Nanobody substitutions against a DUF6922 domain

The surface this nanobody covers is mostly helical, with short loops, and mixes charged side chains with aromatic ones. It belongs to a DUF6922 domain-containing protein from Bacteroidota. The structures are generated by a model, and every effect on binding is predicted from them rather than measured.

Target sequence: MFWDQRYDDIDWTNGYRSIIARVIERGNQEDWEEMLHFYGRPKVVNALKNEIKYLPDYAIEDVCSYFNLRKEQLLCYNRKQLRKGHWI

Starting nanobody: QVQLQESGGGLVQPGGSLRLSCAASGSVSSKNTMGWYRQTPGNQRELVATITSSRRTDYADSLKGRFTISRENAENTVYLQMNSLKPEDTAIYYCKYWHKERGSRLQFYWGQGTQVTVSS

This is the structural model for those sequences.
């Protein structure tokens, strides 16, 4: 659904971080499958670990379950912990 | 709500083959992803392969094309054919099941694991 109608105008190569985050936050099984097919699991996992700066807490739990990751491996989680401790 | 039963593990000599099976039962969604992970002592579980209900496959880059994942959707069963086995393939192999609905949290389940030992 997302892939056919709204994503035709997006730069899939340069906009991939936002697309991945949106699929994780709002996508169903088919959206996740298309994301993984288009980008490949290594690129998606690398984006989660090193590039995506924000996900809501529920999405962090979902990606950790889906990819079998610990939340401490994710950039967005580590940024949340630093913000809590640093910005008291 | 989903139960996974692995089978097919065992002891095999280097160069041999094994076929692992994992049958899903219970409230199995018509659209899901199933796959295999493996774990050696002291390490995290690592991906081996996944397959979607539409039979799209994904393999860990570290595998040299020796493993093939397949599935029989009518039986909710996935298979891992492992050929040219090496001692480094010795591990517990776990089946995993995944399903995501829009508006709901991710559902996932692990099997109990089956031991594969490759030794002369």
């Amino acid at each position: 659904m997302f892939w056919d109608q709204r994503y035709d105008d997006i730069d899939w190569t340069n906009g991939y971080r936002s697309i991945i985050a949106r699929v994780i936050e709002r996508g169903n099984q088919e959206d996740w499958e298309e994301m993984l097919h288009f980008y490949g699991r290594p690129k998606v996992v690398n984006a989660l670990k090193n590039e995506i700066k924000y996900l809501p807490d529920y999405a962090i739990e979902d990606v950790c379950s889906y990819f079998n990751l610990r939340k401490e491996q994710l950039l967005c989680y580590n940024r949340k912990q630093l913000r809590k401790g640093h910005w008291i | 709500q989903v139960q996974l039963q692995e089978s097919g593990g065992g002891l095999v000599q280097p160069g041999g083959s094994l076929r692992l099976s994992c049958a899903a039962s219970g409230s199995v969604s018509s659209k899901n992803t199933m796959g295999w992970y493996r774990q050696t002592p002291g390490n995290q579980r690592e991906l081996v392969a996944t397959i979607t209900s539409s039979r799209r496959t994904d393999y860990a880059d570290s595998l040299k094309g020796r493993f093939t994942i397949s599935r029989e959707n009518a039986e909710n069963t996935v298979y891992l054919q492992m050929n040219s086995l090496k001692p480094e393939d010795t591990a517990i192999y776990y089946c995993k099941y995944w399903h995501k609905e829009r508006g709901s949290r991710l559902q996932f389940y692990w099997g109990q694991g089956t031991q594969v030992t490759v030794s002369s």

Numbering runs sequentially along each chain, without an antibody numbering scheme. At the start, the binder's CDR1 lies by target Gln29 and Glu30, CDR2 faces the stretch from Glu33 to Arg41, and CDR3 reaches both Arg26 to Trp32 and Tyr58 to Tyr66. Each round makes substitutions in the incumbent, the best nanobody so far, and is compared with it.

1. Q: What does K100Y/R105K do in CDR3? A: Computed binding goes down sharply, and the starting design stays. In it, Lys100 hydrogen-bonds to target Gly27 and Gln29, while Arg105 rests on target Tyr58 and forms a salt bridge with Asp62. The model cannot place the variant with confidence, so its contacts offer no explanation.

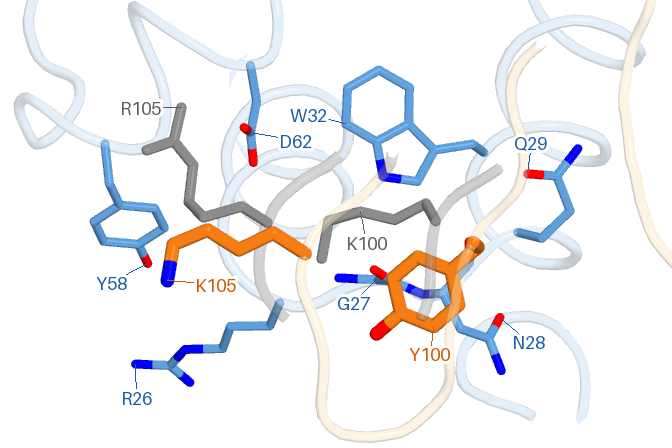
K100Y/R105K laid onto the earlier pose near target Gln29 and Asp62, with old side chains gray, new ones orange and target residues blue. Here and below, any dashes link polar atoms that lie close in one sampled model; the discussion ignores those that don't recur across predictions.

2. Q: How does T52S/D58N/R102F fare? A: It is predicted to impair binding and is dropped. In CDR2, Ser52 only grazes target Glu33, and neutral Asn58 loses the salt bridge to target Arg41. In CDR3, Phe102 lies against target Arg26 but cannot keep arginine's bond to that backbone or its pairing with Asp31. Losing two charge pairs may be the cost.

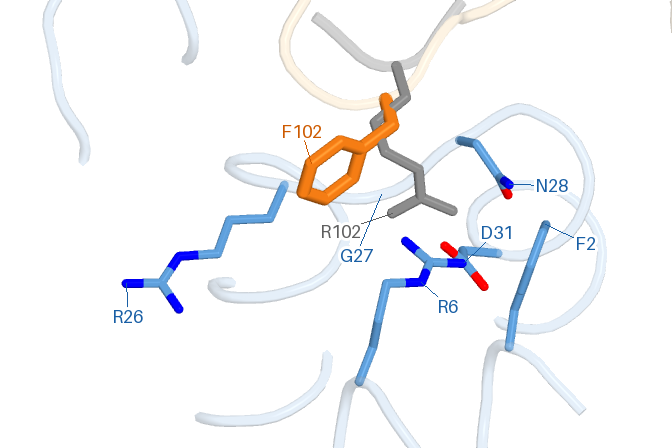
R102F beside target Arg26, Asn28 and Asp31.

3. Q: What about K96R/L106N, both in CDR3? A: The pair is expected to enhance affinity and becomes the incumbent. Lys96 bonds to the backbone of target Ser65; arginine, with more hydrogen-bond donors, also reaches the backbone of Tyr66 and packs against that residue. Asn106 stays on target Asp62 but gives up leucine's packing on Ser65 and Tyr66. The binder's Arg105 adds a salt bridge to target Glu61. Neither substitution can be credited alone.

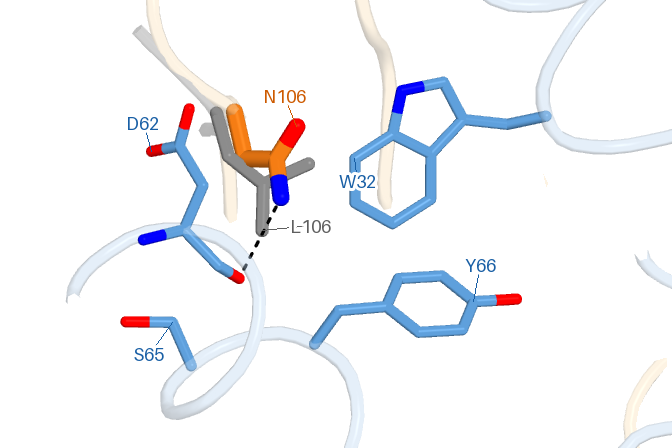
L106N beside target Asp62, Ser65 and Tyr66.

4. Q: What follows from R105Y/N106K? A: The variant is far less likely to bind, by the model, and is discarded. It adopts a different pose. Tyr105 hydrogen-bonds to target Asp62 but cannot replace arginine's salt bridges to Glu61 and Asp62, and Lys106 leaves Asp62 for target Gln29. Those charge pairs may help hold CDR3 in place.

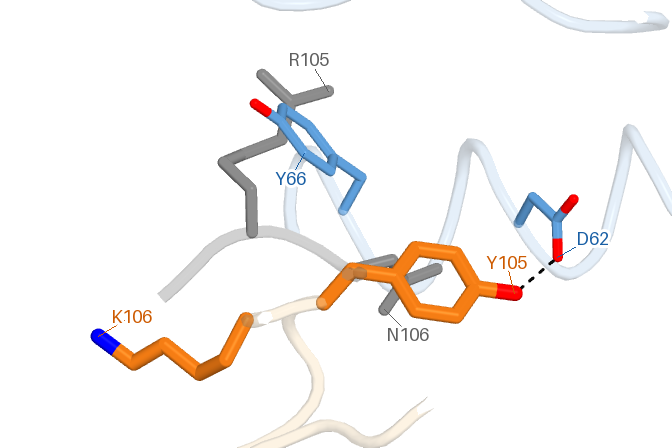
R105Y/N106K near target Asp62 and Tyr66, with the old binder laid onto the new pose.

5. Q: Where does R56I/K100R lead? A: Computed binding goes down, so the incumbent stands. In CDR2, Ile56 keeps the contact with target His37 but loses the salt bridge to Glu34. Arg100 gains bonds to the target backbone at Ile24 and Gly27 and a salt bridge to Asp62, while the binder's Arg102 loses its bond to target Arg26. New contacts at one position do not guarantee an overall gain.

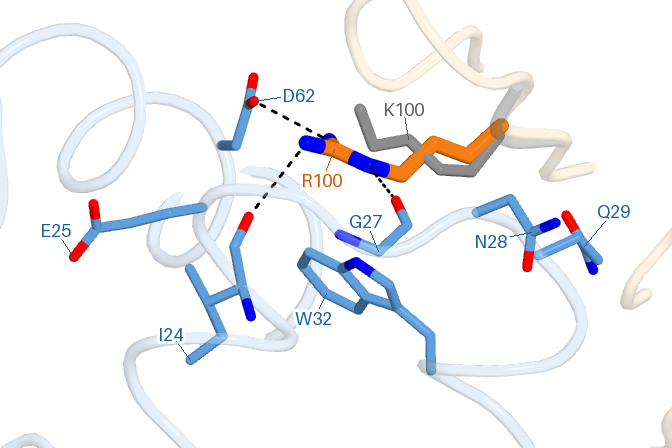
R56I/K100R at position 100, among target Ile24, Gly27, Gln29, Trp32 and Asp62.

6. Q: What is the effect of Y59D/R105K/F108H? A: It is expected to reduce affinity and is set aside. Asp59 in CDR2 loses a backbone bond to target Arg41, and His108 in CDR3 keeps target Ser65 but not Tyr66. Lys105, though still positive, hardly reaches target Asp62. Arginine's broad, flat tip may be what lets it span two acids and lie on Tyr58.

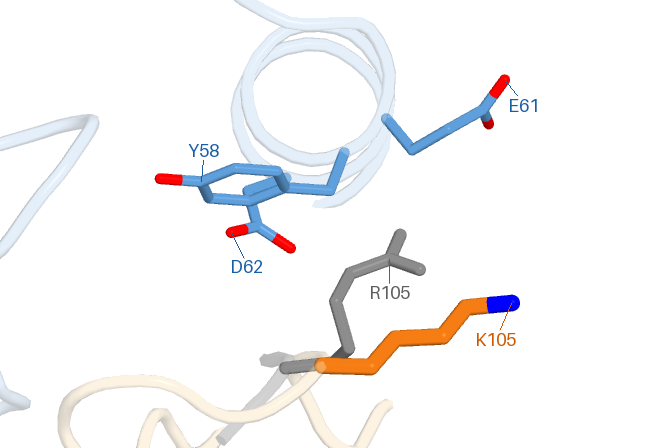
R105K beside target Tyr58, Glu61 and Asp62.

7. Q: And R56Q/R102Q? A: By the model, this design is less likely to bind, and the incumbent remains. Gln56 touches target His37, with nothing to replace the Glu34 salt bridge. Gln102 removes a like-charge approach to target Arg6, but also the bonds to Arg26 and Asp31. The relief apparently does not repay the losses.

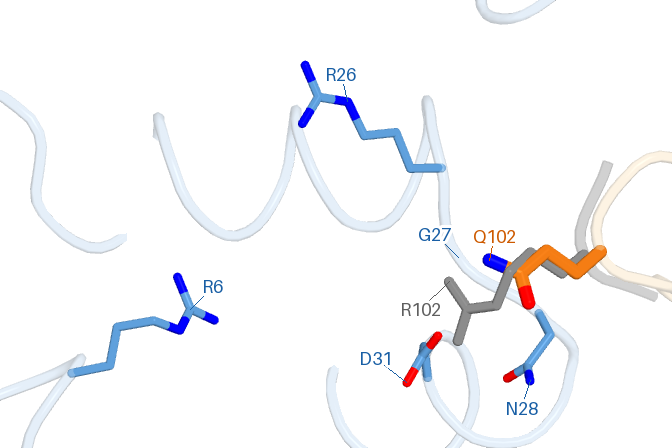
R102Q near target Arg6, Arg26, Asn28 and Asp31.

8. Q: How does R56Y/N106Q/F108Y compare? A: Computed binding goes up, making this the incumbent. The pose shifts. Tyr56 gives up the salt bridge to target Glu34, but spreads over Leu36, His37 and Gly40 and hydrogen-bonds to the backbone of Arg41, a good use of a ring with a polar tip. Gln106 bonds to target Asp62 and Ser65, while Tyr108 only brushes Ser65. The binder's Thr33 also gains a bond to target Tyr66. The gain belongs to the set as a whole.

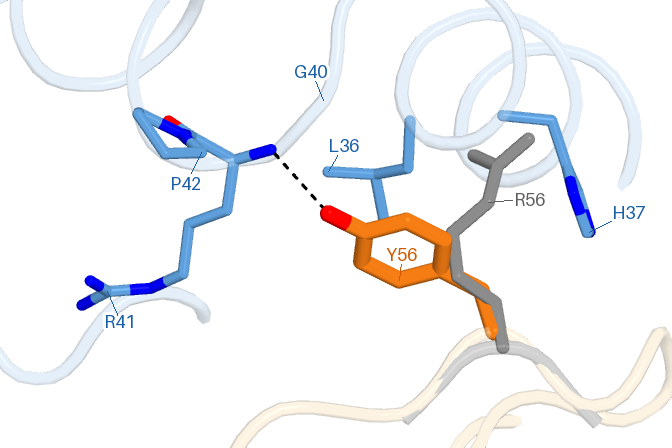
R56Y beside target Leu36, His37, Gly40 and Arg41, with the old binder laid onto the new pose.

9. Q: What happens with R96K/W98F in CDR3? A: The model predicts impaired binding, and neither is kept. Lys96 holds the backbone of target Ser65 but loses arginine's additional bond to that residue. Trp98 touches target Gln29, Trp32 and Tyr66 and bonds to Ser65; Phe98, with no donor on its ring, only packs on Ser65 and Tyr66.

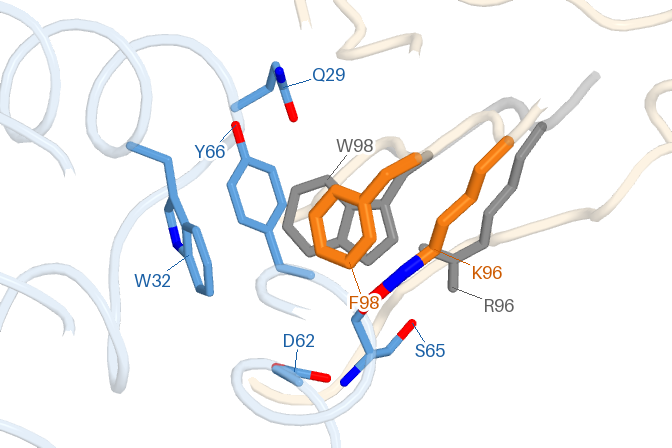
R96K/W98F near target Gln29, Trp32, Ser65 and Tyr66.

10. Q: What does Y56W/D58S bring to CDR2? A: Affinity is expected to fall, leaving the incumbent in place. Trp56 still covers target Leu36 and His37 but loses Gly40 and the bond to Arg41's backbone. Ser58 has no charge to pair with Arg41 and scarcely touches it. Both holds on that target residue go at once.

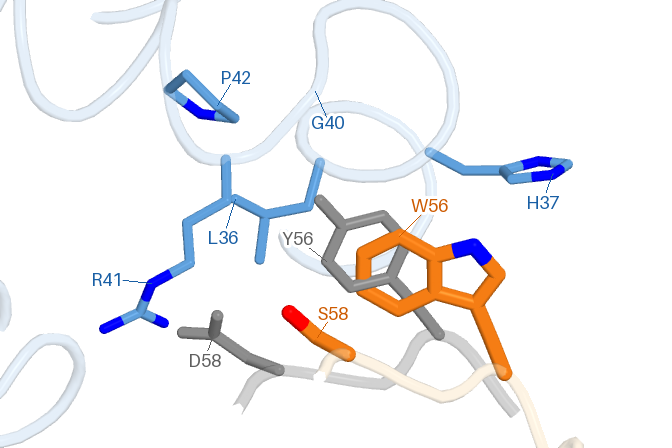
Y56W/D58S beside target Leu36, His37, Gly40 and Arg41.

11. Q: What comes of T33S/S54E? A: Computed binding drops steeply, and the pair is rejected. Thr33 in CDR1 bonds to target Gln29 and Tyr66, whereas serine, a methyl group shorter, barely meets either. Ser54 in CDR2 bonds to target Glu33 and His37; Glu54 makes no lasting contact, perhaps because it is longer and brings a negative charge toward Glu33.

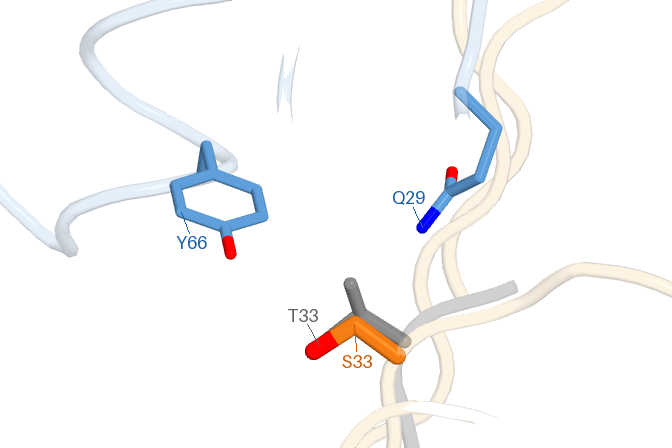
T33S/S54E at position 33, beside target Gln29 and Tyr66.

12. Q: How about S54R/K100L? A: This is predicted to impair binding, so the incumbent holds. Arg54 finds a salt bridge with target Glu34 but surrenders serine's bonds to Glu33 and His37. Leu100 retains target Trp32 and one bond to Gln29, losing Asn28 and the salt bridge lysine makes to Asp62 in this incumbent. Long side chains of either charge now miss Ser54's bonds, suggesting that size matters there.

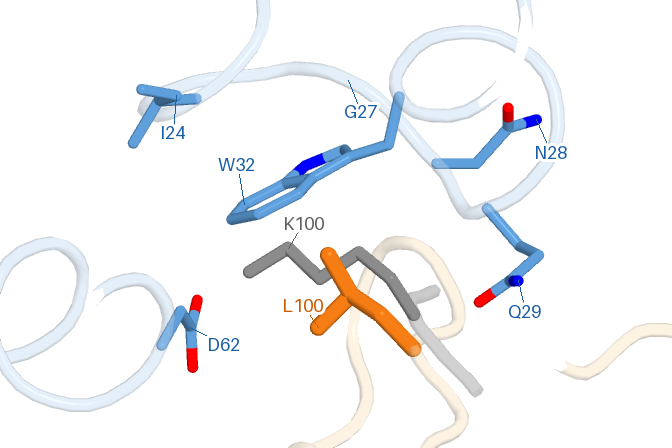
K100L among target Asn28, Gln29, Trp32 and Asp62.

13. Q: What do D58S/R96K do together? A: Computed binding is essentially unchanged, and the incumbent is retained. Ser58 packs on target Arg41 without a salt bridge, and Lys96 keeps the backbone bond to target Ser65. Since this pair is tolerated, W98F and Y56W become the likelier causes of the losses in rounds 9 and 10.

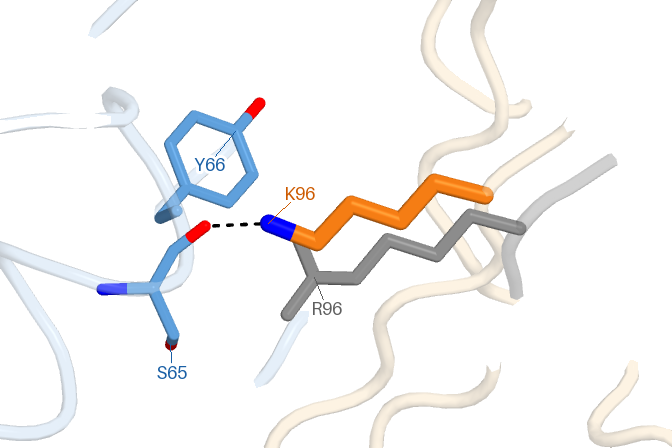
R96K beside target Ser65 and Tyr66.

14. Q: What is the result of W98M/Q106L? A: The design is more likely to bind, by the model, and takes over as incumbent. Met98 keeps only target Tyr66 among tryptophan's partners. Leu106, the starting residue restored, packs on target Asp62, Ser65 and Tyr66 and bonds to Asp62 through its backbone. The binder's Arg105 regains target Tyr58 and Glu61, although Lys100 loses Asp62. Two nonpolar, non-aromatic side chains may settle better around Tyr66, but their shares cannot be separated.

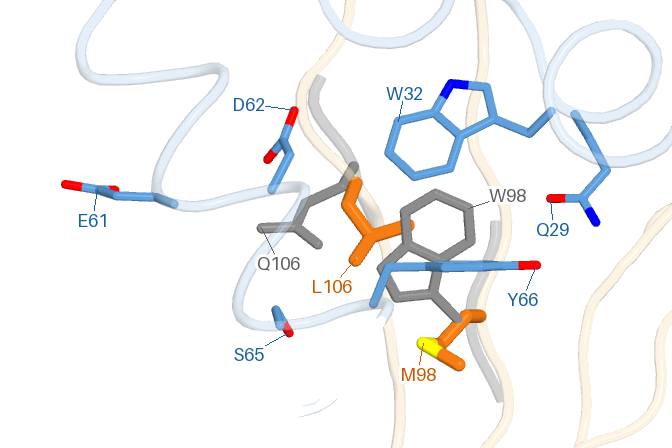
W98M/Q106L near target Trp32, Asp62, Ser65 and Tyr66.

15. Q: Where does Y56M/R96T leave the design? A: It is expected to reduce affinity greatly and is not adopted. Met56 touches target Glu33 and His37, abandoning Leu36, Gly40 and Arg41. Thr96 makes no stable contact, probably being too short to reach target Ser65 as lysine and arginine do. CDR2 and CDR3 each lose a foothold.

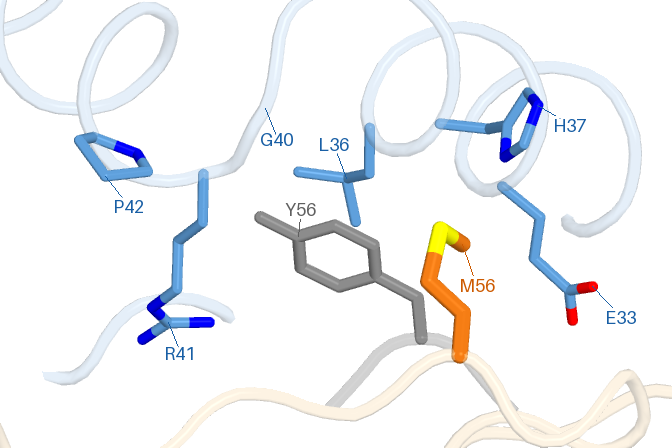
Y56M beside target Glu33, Leu36, His37, Gly40 and Arg41.

16. Q: What does K31I/M98F yield? A: Computed binding goes down, and the incumbent stays. In CDR1, Ile31 extends lysine's contact with target Gln29 to Glu30 and Glu33, putting a nonpolar group beside two acids. Phe98 adds packing on target Ser65, but the binder's Arg96 loses its bond to that residue's backbone. As in round 9, phenylalanine here accompanies a predicted loss, though never on its own.

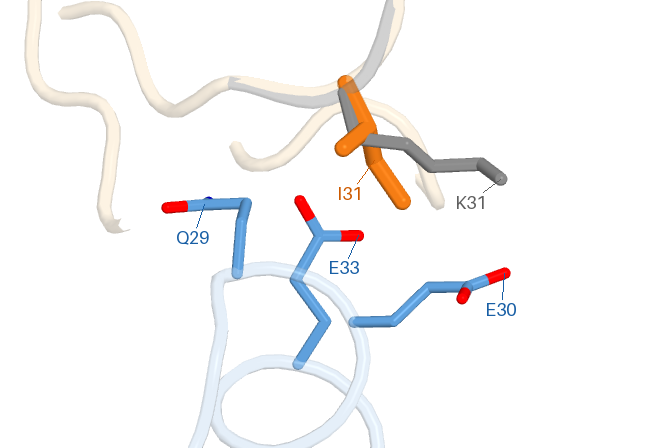
K31I beside target Gln29, Glu30 and Glu33.

17. Q: How does Y56N/R102V turn out? A: Binding is predicted to be strongly impaired, and the variant is dropped. Small Asn56 only skims target Leu36 and His37, and the neighbouring Ser54 loses its bonds to His37. Val102 touches target Asn28 but cannot make arginine's bonds to Arg26 and Asp31.

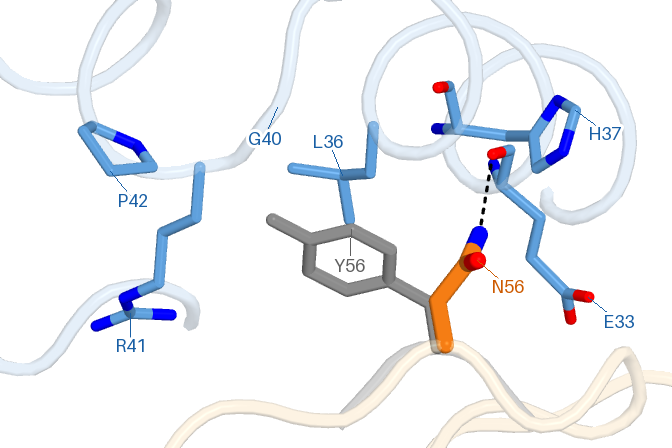
Y56N beside target Leu36, His37, Gly40 and Arg41.

The best design overall is that of round 14, carrying R56Y/K96R/W98M/F108Y relative to the start. Its computed binding is far higher than the starting nanobody's, and its interface is modelled with confidence.

Final nanobody: QVQLQESGGGLVQPGGSLRLSCAASGSVSSKNTMGWYRQTPGNQRELVATITSSRYTDYADSLKGRFTISRENAENTVYLQMNSLKPEDTAIYYCRYMHKERGSRLQYYWGQGTQVTVSS

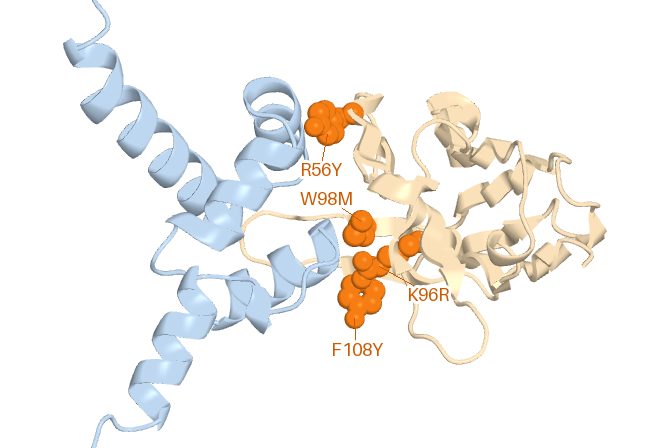
The final complex, with the target pale blue, the binder pale orange and side chains that differ from the start as orange spheres.

What does this target want from a binder? In CDR3, the predictions favor arginine at 102, for target Arg26 and Asp31, and at 105, for Tyr58, Glu61 and Asp62. They favor lysine at 100, beside target Gln29 and Trp32, a long basic side chain at 96 to reach Ser65, and methionine at 98 with leucine at 106 against Tyr66. In CDR2, they favor tyrosine at 56, covering target Leu36 to Arg41, and a small serine at 54, bonded to Glu33 and His37. In CDR1, Thr33 links target Gln29 and Tyr66. The salt bridge from the binder's Asp58 appears dispensable.

The predictions argue against replacing Arg102 or Arg105, even with lysine at 105, and against long charged residues at 54, phenylalanine at 98, threonine at 96, or trading Tyr56 for tryptophan, methionine or asparagine. Every round combines substitutions, so these preferences are inferences from designs whose real binding is unknown.